# Mutating a minibinder against a NO VEIN domain protein

The target was Protein NO VEIN C-terminal domain-containing protein, from Bacteroidota.

Target sequence: MKSVSFEIPTEQLNKLLEMYPNKGKNSDVGNIAVMVAELYFKSLDPDSIFTRGSIDLQVTSKGRTENYEIKGTEDADIAWAKLKVSSRQCYDELVAGMILIRVTNIRNAKVILHFMKYGEDFTMVEEPRWSIKKVSNK

Starting binder: NEEEEEEEEEAEEEEEEEEEEEQEELRNGGKGASPFRIAFIMLRMLAREIAKRNGFSFKELQALKQFLASILFELFQ

All structures and binding outcomes here were computed, not measured.

## Round 1

For binding to the target, Arg37→Ile + Phe73→Tyr + Phe76→Tyr was predicted to be detrimental. Binder Arg37 had hydrogen-bonded to the backbone of target Glu18 and Met19 and rested against Pro21, whereas isoleucine only touched Glu18. Binder Tyr73 added a hydrogen bond to the target's Gln12 backbone, but binder Tyr76 lost the packing against target Lys15. The starting design remained the incumbent.

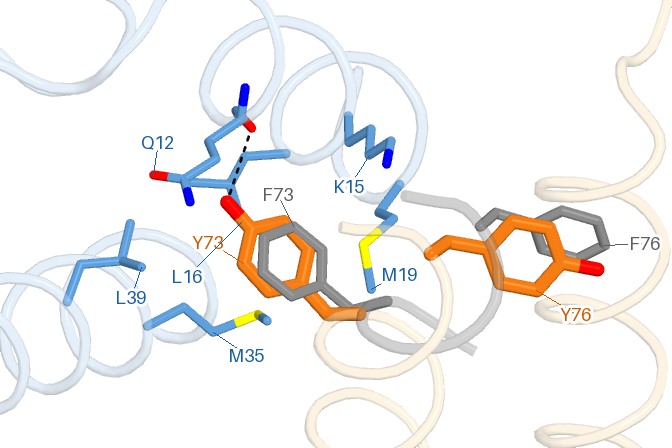
Phe73→Tyr and Phe76→Tyr near target Gln12, Lys15 and Met19, with old side chains gray, new ones orange and target residues blue. In every panel, a dashed line is a polar contact in that particular model; the text follows the consensus of the predictions, so the two can differ.

## Round 2

Under Glu7→Lys + Glu14→Asp + Arg37→Asp, predicted affinity fell sharply. Binder Glu7 had touched target Ser86, and binder Glu14 had hydrogen-bonded to target Ser27. The variant could not be placed reliably, so its contacts were unknown. Losing arginine's hydrogen bonds to the target backbone was one plausible cause.

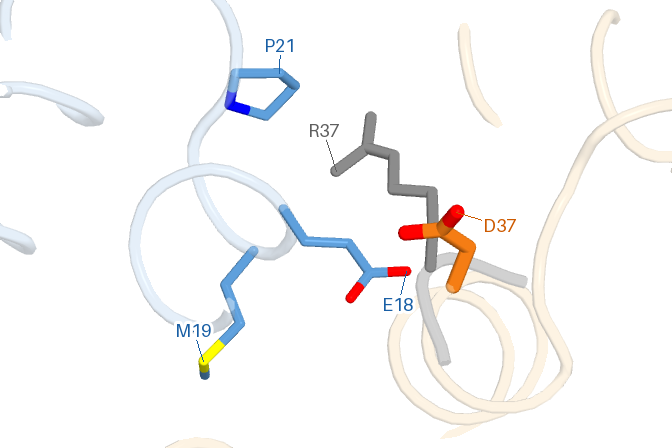
Arg37→Asp with target Glu18, Met19 and Pro21.

## Round 3

When the binder took on Phe40→Tyr + Phe73→Lys, the computed result was a large loss of binding. Binder Phe40 had lain against target Met19 and Tyr20, and binder Phe73 among target Gln12, Lys15, Leu16, Met19 and Met35. No dependable binding mode emerged. A charge probably suited that largely nonpolar pocket poorly, though lysine was not tested alone.

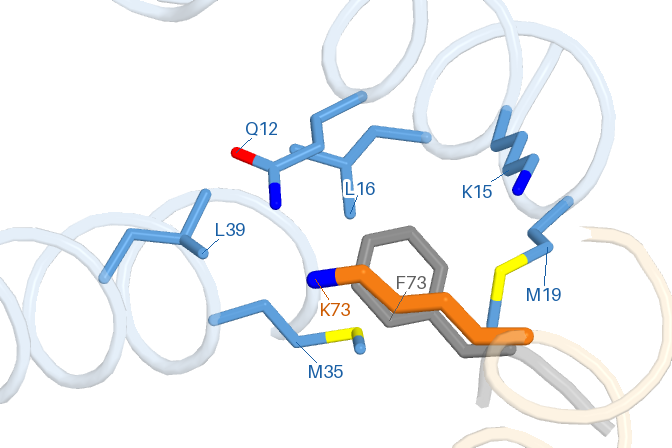
Phe73→Lys with target Leu16, Met19, Met35 and Leu39.

## Round 4

With Phe76→Trp present, the binder's modelled hold tightened greatly. Like phenylalanine, this tryptophan in the C-terminal loop lay against target Lys15 and hydrogen-bonded to it through its backbone. The backbone of binder Phe73 gained a bond to the same lysine. The broader ring may have covered the lysine's hydrocarbon stem better. This variant became the incumbent.

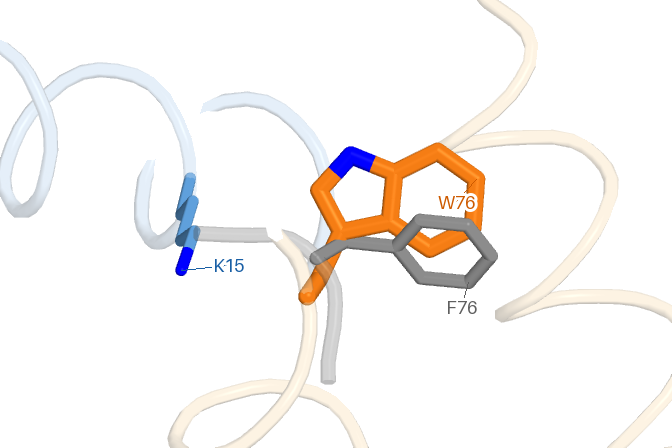
Phe76→Trp beside target Lys15.

## Round 5

Bottom line on Ser34→Arg + Gln66→Leu: predicted binding was essentially unaffected. Binder loop position 34 traded a hydrogen bond to target Glu18 for packing. On helix 3, leucine settled against target Val34, Met35 and Arg52, where glutamine had only grazed Asn31 and Arg52. Gains and losses may have cancelled, and neither mutation was kept.

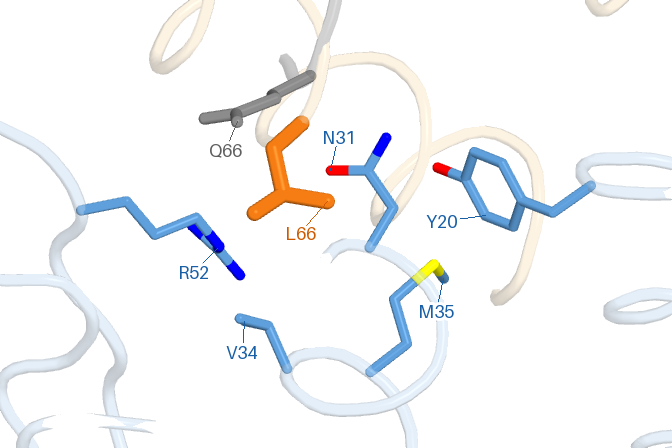
Gln66→Leu near target Asn31, Val34, Met35 and Arg52.

## Round 6

The Glu4→Asp variant was predicted to be about as good a binder as the incumbent. Glu4, on binder helix 1, had only brushed target Arg88, and the shorter aspartate made no lasting contact. The incumbent stayed.

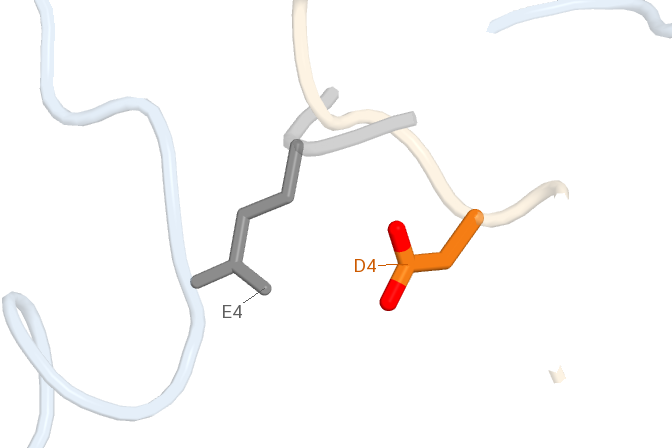
Glu4→Asp, with the old binder overlaid on the new pose and no target residue close enough to draw.

## Round 7

For target binding, Glu3→Leu + Glu21→Tyr was computed to be neutral. Binder Glu3 had leaned on target Arg129, and binder Glu21 had skimmed target Asn22. Neither replacement engaged the target steadily, suggesting that these helix 1 contacts were dispensable. Both mutations were dropped.

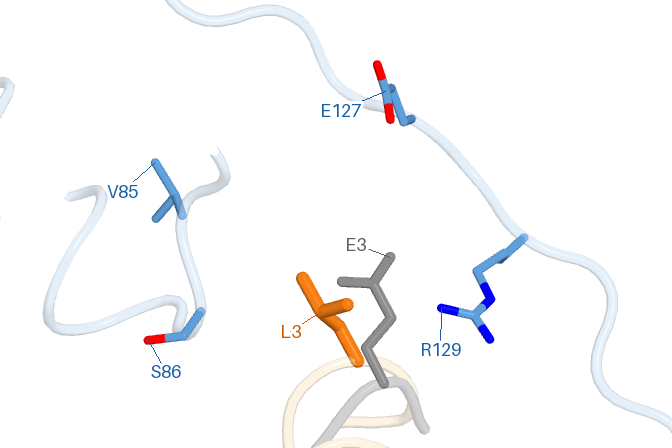
Glu3→Leu near target Val85, Ser86, Glu127 and Arg129.

## Round 8

Under Glu6→Asp + Glu18→Phe, expected affinity hardly moved. Shortening binder Glu6 removed its salt bridge to target Arg129. Binder Glu18 had paired with target Lys25 while sitting near the like-charged Asp28; phenylalanine instead packed against both and Asn22. The binder also shifted and formed new hydrogen bonds along helix 1, perhaps in compensation. The incumbent was retained.

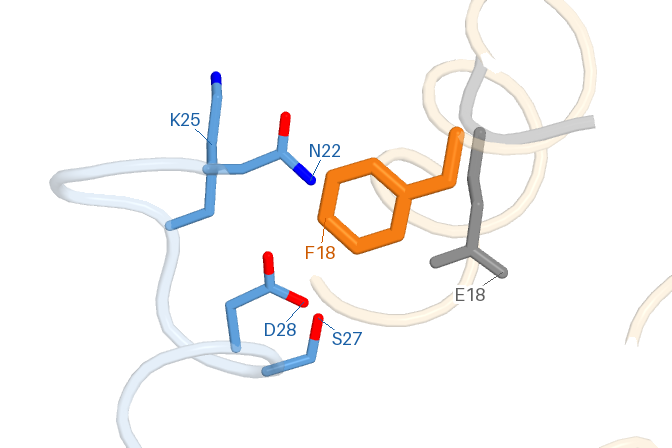
Binder Glu18→Phe among target Asn22, Lys25, Ser27 and Asp28.

## Round 9

Giving the binder Phe40→Tyr + Glu74→Lys resulted in a predicted loss of binding. Tyrosine, on helix 2, hydrogen-bonded to the target's Met19 backbone but lost contact with Tyr20. Binder Arg37 meanwhile lost its own bond to that backbone and its packing against target Pro21, suggesting interference between neighbours. Binder position 74 had no persistent contact before or after.

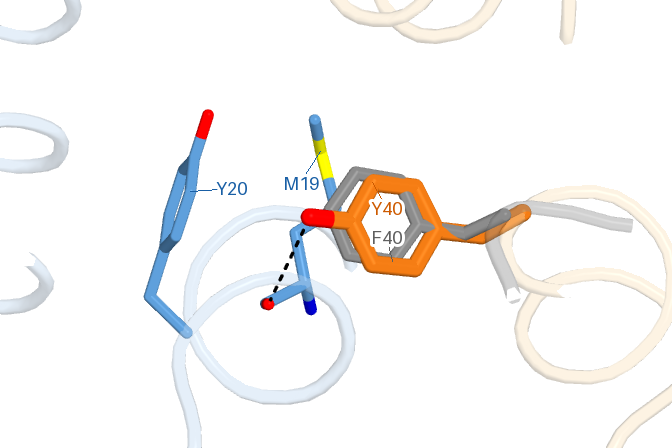
Phe40→Tyr beside target Met19 and Tyr20.

## Round 10

With Arg37→Val present, the modelled hold loosened greatly. Valine touched target Glu18 but supplied neither the hydrogen bonds to the Glu18 and Met19 backbone nor the Pro21 packing. This single mutation showed that binder position 37 mattered, probably because arginine has both the reach and the donor groups to engage backbone carbonyls.

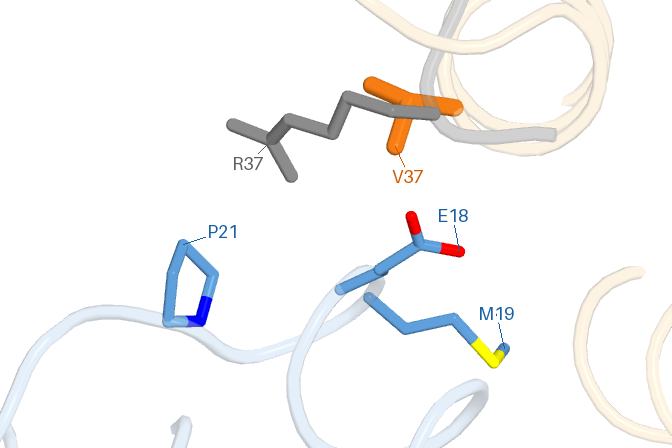
Arg37→Val with target Glu18, Met19 and Pro21.

## Round 11

Bottom line on Phe36→Leu + Gln66→Leu: improved predicted binding, and a new incumbent. Binder Leu36 preserved the packing against target Lys15, Glu18 and Met19 with a smaller side chain. Binder Leu66 replaced glancing contacts with packing against target Asn31, Val34 and Arg52, and binder Ala63 and Ser70 also engaged that arginine. Since Leu66 had appeared in a neutral pair in round 5, its packing was not a sufficient explanation.

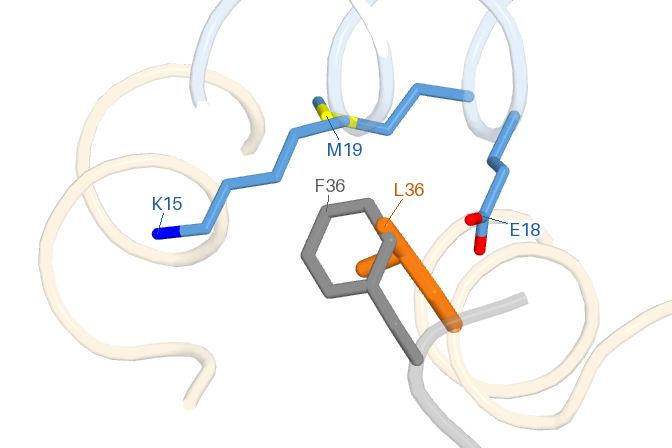
Phe36→Leu against target Lys15, Glu18 and Met19.

## Round 12

The Glu7→His + Glu21→Tyr + Glu74→Pro variant was predicted to be a far worse binder than the incumbent. Binder Glu7 and Glu21 had made only marginal contacts, but Glu74 had by now formed a salt bridge with target Lys42. No trustworthy complex was obtained. Proline removed that charge and may have distorted helix 3 beside binder Phe73.

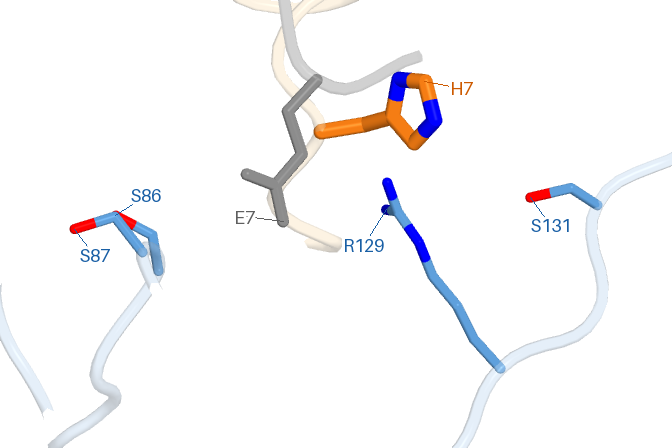
Glu7→His, with the variant overlaid on the earlier pose, near target Ser86, Ser87 and Arg129.

## Round 13

For binding to the target, Glu18→Arg was modelled as detrimental. The binder's glutamate had lightly touched target Lys25 and Ser27, whereas arginine hydrogen-bonded to Ser27 and formed a salt bridge with Asp28. Binder Leu66 lost contact with target Asn31, but the contacts did not clearly explain the decline.

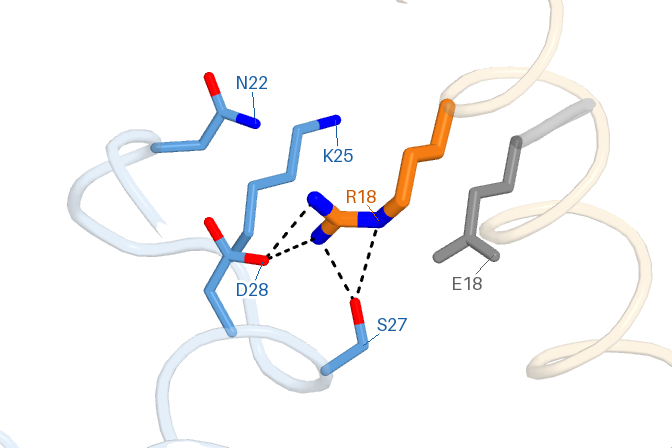
Binder Glu18→Arg near target Lys25, Ser27 and Asp28.

## Round 14

Under Phe73→Met, computed affinity stayed about level. Methionine retained the contacts with target Gln12, Lys15, Leu16, Met19 and Met35, missing only Leu39. The pocket apparently accepted a flexible nonpolar chain in place of a ring. Phenylalanine was carried forward.

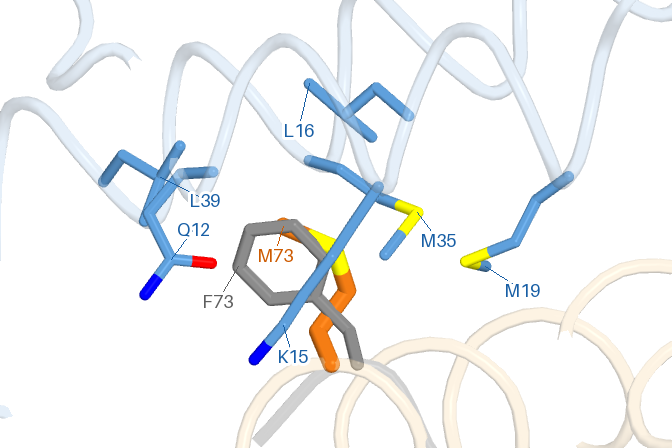
Phe73→Met among target Leu16, Met19, Met35 and Leu39.

## Round 15

When the binder took on Glu6→Val + Phe40→Leu, the prediction was little change in binding. Binder position 6 remained at the fringe of target Arg129, Ser131 and Lys133. Leucine covered target Met19 and Tyr20 as phenylalanine had, so aromaticity seemed unnecessary here too. Neither mutation was adopted.

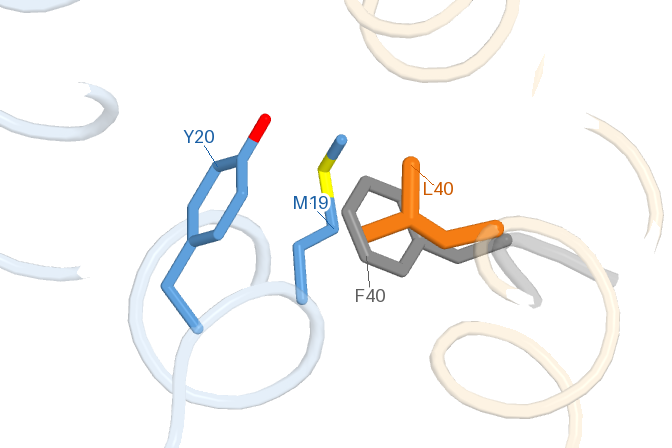
Phe40→Leu beside target Met19 and Tyr20.

## Round 16

With Leu66→Gly present, the binder's expected grip held roughly steady. Glycine gave up the packing against target Asn31, Val34 and Arg52, leaving a faint touch on the arginine. Those contacts apparently contributed little overall, although leucine stayed in the incumbent.

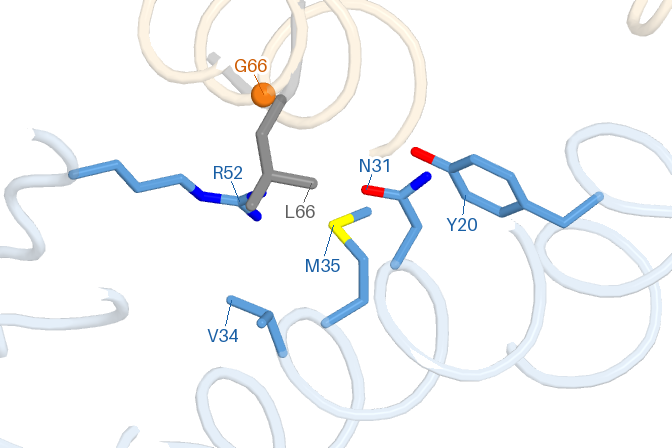
Leu66→Gly near target Asn31, Val34, Met35 and Arg52.

## Round 17

Bottom line on Glu14→Gln + Phe40→His + Phe67→Thr: improved predicted binding, with all three carried forward. Binder His40 hydrogen-bonded to the target's Met19 backbone and, unlike tyrosine earlier, kept the packing against both Met19 and Tyr20. Binder position 14 still lacked a steady partner, and position 67 still only grazed target Arg52. Elsewhere, binder Glu7 gained a salt bridge to target Arg129, and binder Glu18 engaged target Lys25 and Ser27. No single mutation could be credited.

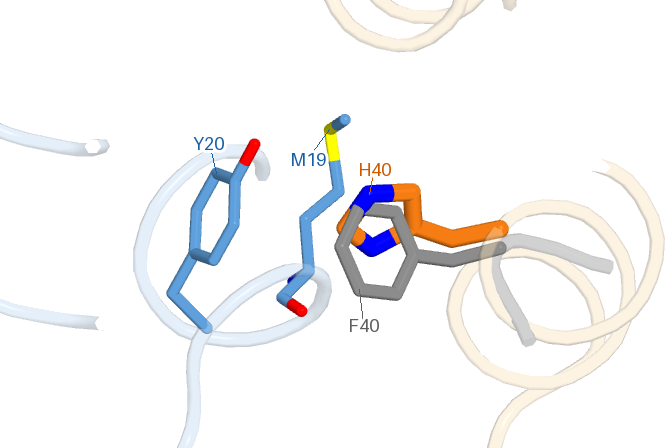
Phe40→His beside target Met19 and Tyr20.

## Round 18

The Glu4→Asp + Gln62→Asn variant was computed to bind about as well as the incumbent, which stayed. Neither position held a stable contact before or after shortening. A salt bridge to target Arg129 passed from binder Glu7 to Glu10, suggesting that these acids could substitute for each other.

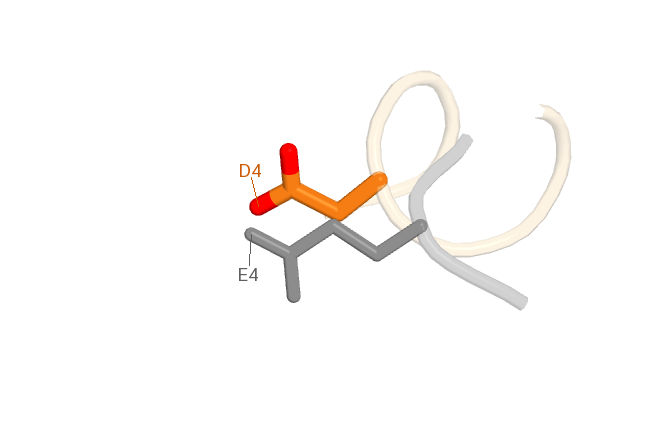
Glu4→Asp, with no target residue near enough to draw.

## The final design and what the predictions favored

The best design came from round 17 and carried Glu14→Gln + Phe36→Leu + Phe40→His + Gln66→Leu + Phe67→Thr + Phe76→Trp. It was predicted to bind far better than the start, with a confidently modelled interface.

Final sequence: NEEEEEEEEEAEEQEEEEEEEEQEELRNGGKGASPLRIAHIMLRMLAREIAKRNGFSFKELQALKLTLASILFELWQ

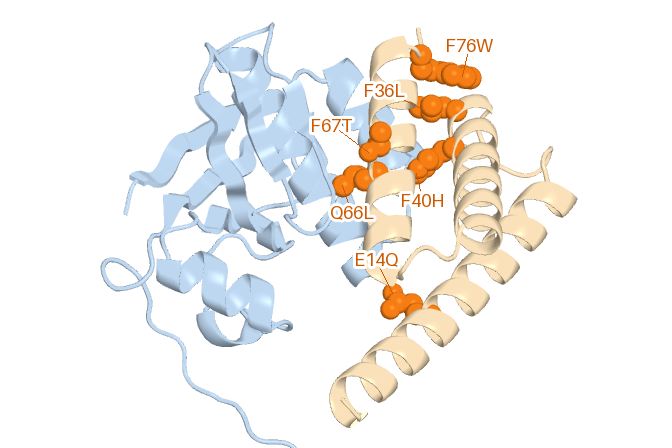
The final complex, with the target pale blue, the binder pale orange and side chains that differ from the start as orange spheres.

The predictions favored a binder anchored around target Lys15 and Met19. The clearest preferences were tryptophan at binder position 76, against that lysine, and arginine at 37, hydrogen-bonding to the target backbone. Binder position 73 suited a large nonpolar residue, either phenylalanine or methionine. Leucine served at 36, and the favored designs had a residue at 40 that covered both target Met19 and Tyr20, with histidine adding a hydrogen bond.

Around this core, binder glutamates paired with target Lys25, Lys42, Arg129 and Lys133, although several helix 1 acids were replaceable, as was binder Leu66. The predictions argued against short side chains at binder position 37 and arginine at 18. Tyrosine at 40, lysine at 73 and proline at 74 also looked best avoided, though each was tried only alongside other mutations.